Substitutions in a minibinder against the chemotaxis protein CheW, one step at a time

The target is the bacterial chemotaxis protein CheW.

Target sequence: MDDKINTSADEQLVVFQLAGETYGIDISSVHEIIRMQTITEVPRTPDFVEGVINLRGKIVPVIDLHKRFGLPVGEETQNSRIMVVEVNGVTVGMIVDSVSEVLRLPVANIEPPPPMLSSVDVAYLRGVGKWQEQLIILLDLDKVLYDHEQRQLLAKSQELEAVAK

Starting binder sequence: EDIEDFFEDVESLEEYALEVLEEFGDFDDEMYEFVKELVEKNKDARKAFYKSFKKSGWSDKDINRVLKAYLRFVIFAAKYRRKKQ

Folding the sequences together gives this model.
Amino acid sequence: MDDKINTSADEQLVVFQLAGETYGIDISSVHEIIRMQTITEVPRTPDFVEGVINLRGKIVPVIDLHKRFGLPVGEETQNSRIMVVEVNGVTVGMIVDSVSEVLRLPVANIEPPPPMLSSVDVAYLRGVGKWQEQLIILLDLDKVLYDHEQRQLLAKSQELEAVAK
Amino acid sequence: EDIEDFFEDVESLEEYALEVLEEFGDFDDEMYEFVKELVEKNKDARKAFYKSFKKSGWSDKDINRVLKAYLRFVIFAAKYRRKKQ
Repeated sequence: MDDKINTSADEQLVVFQLAGETYGIDISSVHEIIRMQTITEVPRTPDFVEGVINLRGKIVPVIDLHKRFGLPVGEETQNSRIMVVEVNGVTVGMIVDSVSEVLRLPVANIEPPPPMLSSVDVAYLRGVGKWQEQLIILLDLDKVLYDHEQRQLLAKSQELEAVAK
Repeated sequence: EDIEDFFEDVESLEEYALEVLEEFGDFDDEMYEFVKELVEKNKDARKAFYKSFKKSGWSDKDINRVLKAYLRFVIFAAKYRRKKQ
């Protein structure tokens, strides 16, 4: 009997808001959640790249998930946050409208994405959860950025860190 | 009954998808055709999706929200990929 898979197992998620919808990411991907800071704009980056921040001496690229996903971009508020996360070994800041909580969501409450044929891969949509009548869209951060985008962000961070020396 | 009412709103779903495409702007005839085909070609997948979520206790309202969210993400991803060509 293989009992390594437990239907009562929970996923631990950081839950956040974008444009009135609720999202969740694996807590293991999140280094920290910080208040908005001044973001230094950087030329020749994709539209969703807001710039960089200096986080304790490290230059961290910051992206706006509204722009990355084509969601309506609202005004920054005092609830706005930068989630500092790891995407395939690259540290990235992600601007969100708010971060509400860390949630333990039973796997039984998670529906996988529908088996749909599509000419466009949205593999970063890994499922949908339900918690207290609230729909939570689950994201796989390792798939949010294309490989070339990840390389661009890493190269830019390294360039800026070299100049700052 | 509920499933038939849900899917008789196919024109509403197409209208939503086209409104999303117009919101994103700067699109061509190929994106327009992609959106129409996306709604039309995936009917069986949407029926399977609906049945799965109903079985798990989701309301029609929540299922509609999930379908619209997926459509929005797919349309934007398609537009973004074309912009980068």

Every complex described here is a computed model, and each verdict on binding is read from those models, not from an experiment.

1. The first step is W58Q, in the binder's loop between helices 3 and 4. It is predicted to be neutral, so the starting design remains the current lead. W58 lies against the target's E111, V128, G129, K130 and L135, while Q58 keeps only L135. Elsewhere, the binder's Y70 gains a hydrogen bond to the backbone of the target's G127, and R72 gains packing on L71 and P72. Those gains may offset what the smaller, polar side chain gives up.

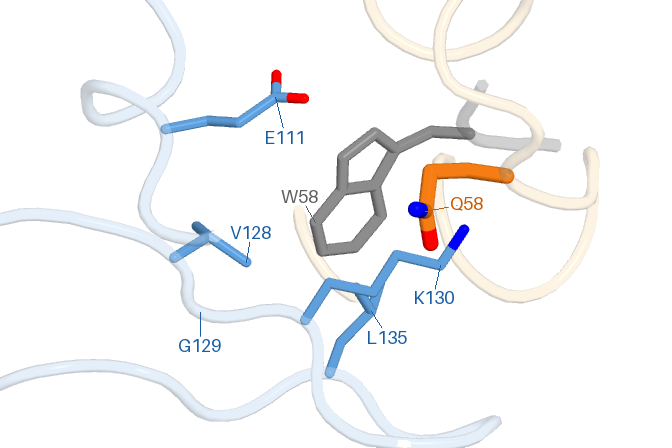
Close-up of W58Q, with the old side chain in gray, the new one in orange and the target's E111, V128, G129, K130 and L135 in blue. Only one of the repeated predictions is pictured each time, with dashes for its possible hydrogen bonds; the description keeps to bonds found in a majority of the models.

2. Next comes R72M, on helix 4 of the binder. This substitution is predicted to be deleterious, and R72 stays. In the current lead, R72 hydrogen-bonds to the backbone of the target's G70. M72 rests on the neighboring L71 instead. Methionine's side chain is uncharged and a poor hydrogen-bonding partner, so the lost polar contact probably matters more than the new greasy one.

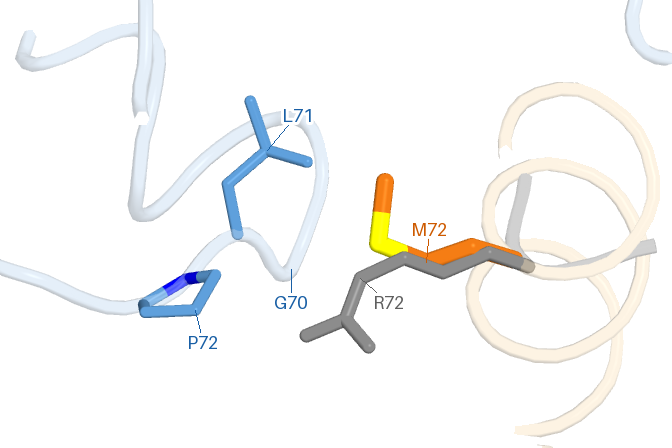
Close-up of R72M with the target's G70, L71 and P72.

3. F76P changes another helix 4 position, and it is predicted to be strongly deleterious. The current lead is unchanged. F76 covers the target's R68, F69 and G70, at the end of a target helix and the start of the loop after it. With P76, the model no longer settles on a reliable placement. Proline disrupts helices and has no aromatic ring, which likely explains the size of the drop.

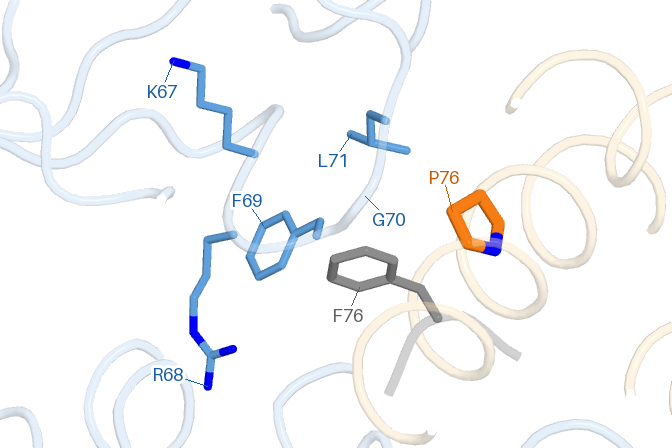
Close-up of F76P with the target's K67, R68, F69, G70 and L71.

4. R65N, near the start of helix 4, is predicted to be deleterious, and the current lead keeps its arginine. R65 forms a salt bridge with the target's E21 and also packs on L135. N65 loses the salt bridge and has only a marginal contact with L135. Asparagine is shorter and carries no charge, so it is a poor stand-in opposite an acidic residue.

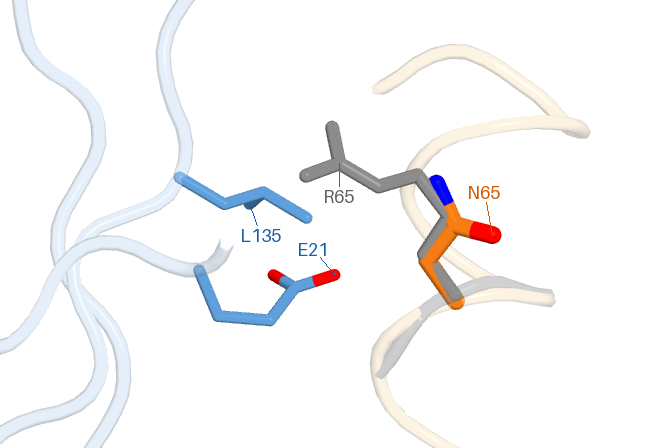
Close-up of R65N with the target's E21 and L135.

5. Two helix 4 substitutions arrive together here, F73H and F76Y. The pair is predicted to be beneficial and becomes the current lead. H73 keeps the packing of F73 on the target's Y23, F69, Y124 and L125, and adds hydrogen bonds to Y23 and Y124. Y76 still packs on F69 and G70 but no longer on R68. The binder's R65 also gains a hydrogen bond to the backbone of G20, while F34 and A78 lose their packing on V120. A ring that can also hydrogen-bond seems to suit the two target tyrosines, but the pair was never split, so neither substitution can claim the gain.

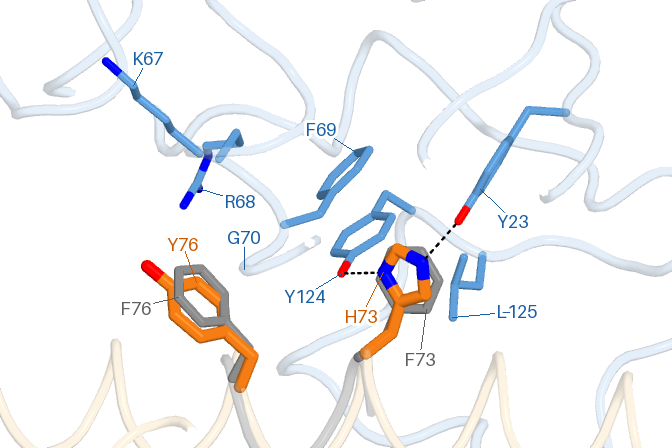
Close-up of F73H and F76Y with the target's Y23, K67, R68, F69, G70, Y124 and L125.

6. Another pair follows: F24Y on helix 1 and F49M on helix 3. Together they are predicted to be neutral, and the current lead keeps both phenylalanines. Y24 still packs on the target's G70 and adds a hydrogen bond to its backbone, but the binder's R72 loses its own hydrogen bond to that same backbone. M49 holds P114 and gives up P113. The gains and losses may simply cancel, though the pair hides what each does alone.

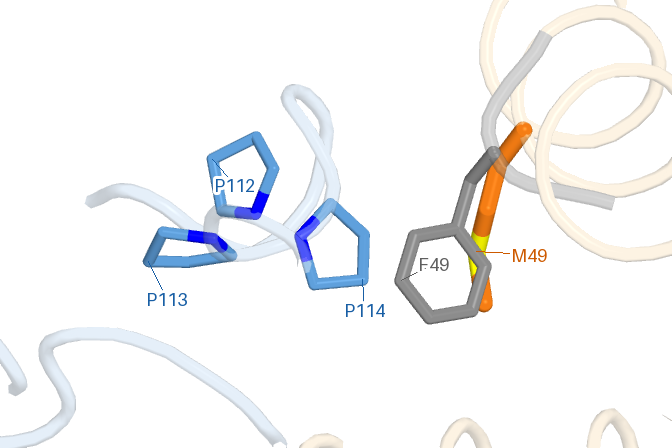
Close-up of F49M with the target's P112, P113 and P114.

7. H73W revisits the histidine on helix 4. The prediction is strongly deleterious, so H73 remains. In the current lead, H73 hydrogen-bonds to the target's Y23 and Y124 and packs on them, on F69 and on L125. W73 leaves the model without a dependable placement. Phenylalanine was workable here, so an aromatic ring is not the problem; tryptophan's extra bulk is the likelier one.

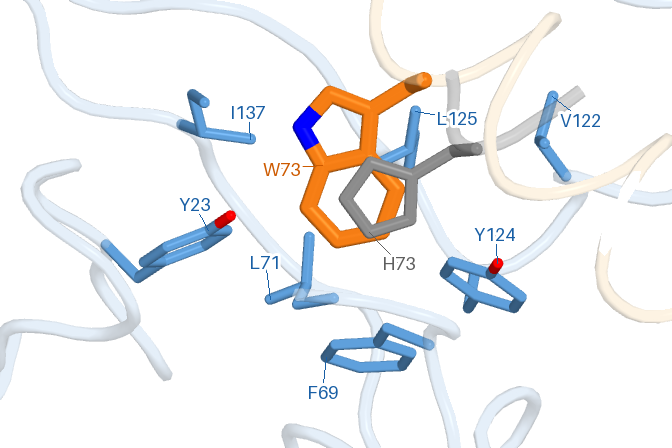
Close-up of H73W with the target's Y23, F69, L71, V122, Y124, L125 and I137.

8. V74E puts an acid in place of a small greasy residue on helix 4. It is predicted to be beneficial, and it joins the current lead. V74 packs on the target's L117 and V122. E74 packs on M116 and L117 and hydrogen-bonds to the backbone of L117. The binder's F53 also picks up K130 and L135, although S56 loses its hydrogen bond to E111. The new polar contact with the target's loop probably contributes, since valine's side chain cannot make one.

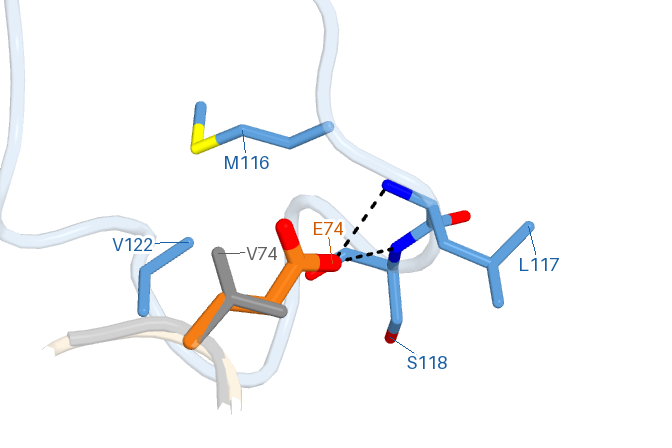
Close-up of V74E with the target's M116, L117, S118 and V122.

9. F49M returns, this time alongside Y80F near the end of helix 4. The pair is predicted to be deleterious, and neither is kept. M49 holds the target's P114 but loses V128. F80 packs on F48, R68 and Y146 but gives up the hydrogen bond that Y80 makes to E149. The whole binder also shifts in the model, and F53 loses K130 and L135. Phenylalanine has no hydroxyl with which to reach E149, which may be part of the cost, but the two substitutions cannot be separated.

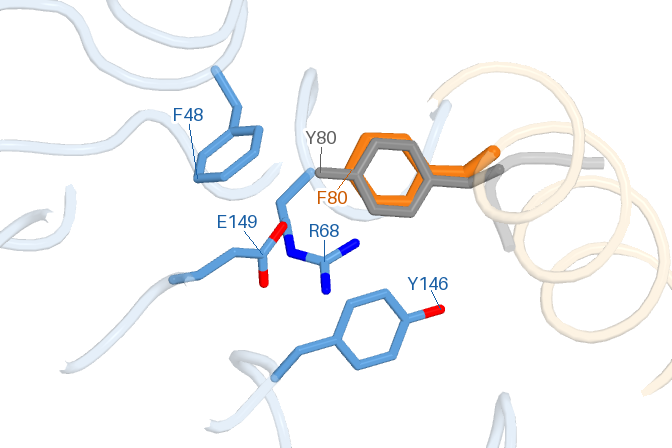
Close-up of Y80F with the target's F48, R68, Y146 and E149.

10. F24A and F49L trim two aromatic residues at once, on helices 1 and 3. They are predicted to be strongly deleterious together, and the current lead stands. F24 packs on the target's G70, whereas A24 has no lasting contact. L49 keeps P114 and loses V128. The binder shifts again, and F53 once more lets go of K130 and L135, even as D62 gains a salt bridge with K130. Losing two large aromatic side chains is the simplest explanation, with the blame impossible to divide.

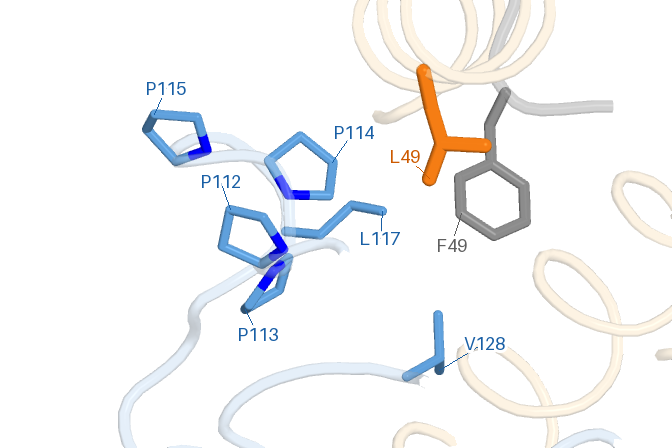
Close-up of F49L with the target's P112, P113, P114, P115, L117 and V128.

11. L67W enlarges a greasy residue on helix 4 and is predicted to be deleterious, so L67 stays. Its direct contacts do not explain this: L67 packs on the target's P114, and W67 packs on P114 and M116 as well. The losses lie elsewhere, where the binder's F24 no longer packs on G70, nor R72 on P72. The larger side chain may be disturbing its surroundings.

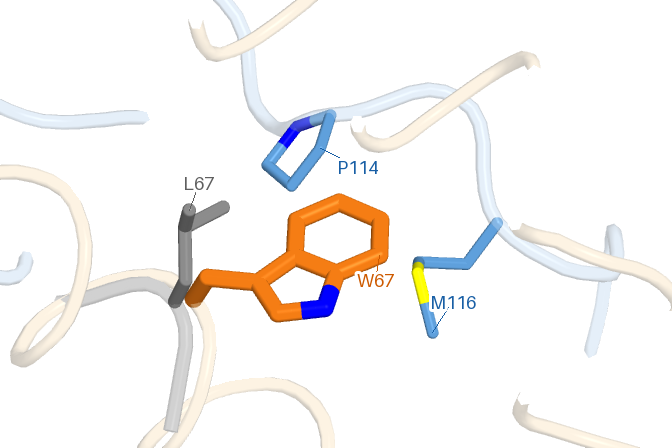
Close-up of L67W with the target's P114 and M116.

12. With Y76D, the tyrosine on helix 4 becomes an acid. This is predicted to be strongly deleterious, and Y76 is retained. Y76 packs on the target's F69 and G70; D76 keeps only F69, and the binder's R81 loses its packing on D121. A small, charged side chain is a weak replacement for an aromatic ring against F69.

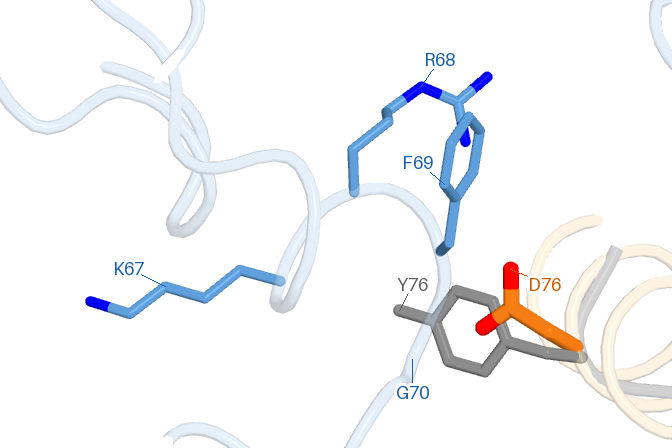
Close-up of Y76D with the target's K67, R68, F69 and G70.

13. F49W, on helix 3, is predicted to be beneficial and becomes the current lead. F49 packs on the target's P114 and V128. W49 gives up V128, but it packs on P113, P114 and P115 and hydrogen-bonds to the backbone of P112. The binder's R46 also gains packing on P115 and a hydrogen bond to its backbone. A broad aromatic side chain that can also hydrogen-bond appears well matched to this proline-rich loop.

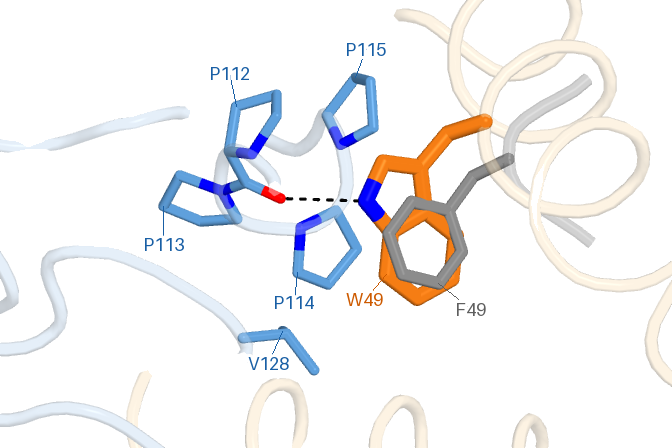
Close-up of F49W with the target's P112, P113, P114, P115 and V128.

14. R46L on helix 3 is paired with Y70F on helix 4. Predicted to be deleterious, the pair is set aside. R46 packs on the target's P115 and M116 and hydrogen-bonds to the backbone of P115; L46 packs on P114 alone. F70 keeps the greasy contacts of Y70 and adds L117, but loses the hydrogen bond to the backbone of G127. Each substitution removes a polar contact, which fits the decline without showing which matters more.

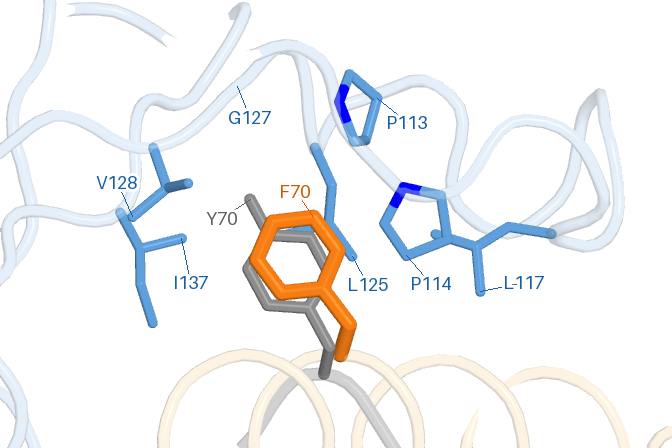
Close-up of Y70F with the target's P113, P114, L117, L125, G127, V128 and I137.

15. I63Q sits early in helix 4 and is predicted to be deleterious, leaving the current lead as it was. I63 only grazes the target's L135, and Q63 has no stable contact, so the direct change is small. More is lost nearby: F53 gives up K130 and L135, and R46 its hydrogen bond to the backbone of P115. Putting a polar side chain in a greasy spot may unsettle the neighbors, but the contacts do not prove it.

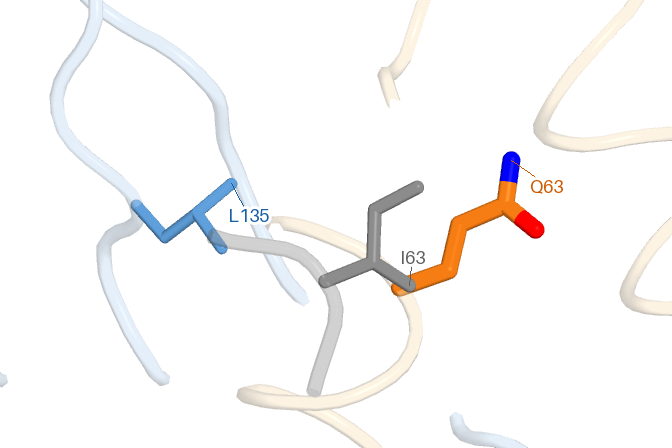
Close-up of I63Q with the target's L135.

The best design overall carries F49W, F73H, V74E and Y76 in place of F76, and is predicted to be a large improvement on the start.

Final binder sequence: EDIEDFFEDVESLEEYALEVLEEFGDFDDEMYEFVKELVEKNKDARKAWYKSFKKSGWSDKDINRVLKAYLRHEIYAAKYRRKKQ

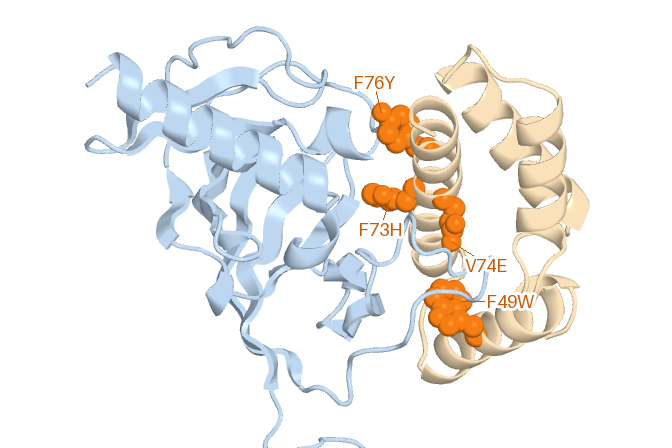
The whole final complex, with the target in pale blue, the binder in pale orange and the side chains that differ from the start as orange spheres.

What does this target want from a binder? The predictions favor a broad aromatic at 49, where tryptophan lies along the target's P113 to P115; methionine and leucine never helped there, though both were tried only in pairs. At 73 they favor a ring of modest size that can hydrogen-bond to Y23 and Y124, and at 76 an aromatic against F69 and G70, not proline or an acid. Histidine and tyrosine arrived together, so their separate shares are unknown. Arginine is favored at 65, facing E21, and at 72, reaching the backbone of G70. Glutamate is favored at 74, although its hydrogen bond to L117 is absent from the final model, so the reason is less certain than the result. Leucine at 67 and isoleucine at 63 are best left alone. Position 58 looked tolerant in the starting design, but was not retested later. Keeping F24, R46, Y70 and Y80 is the cautious choice, since their changes were tried only in pairs. Above all, avoid trading a polar contact for grease alone, or an aromatic for something small.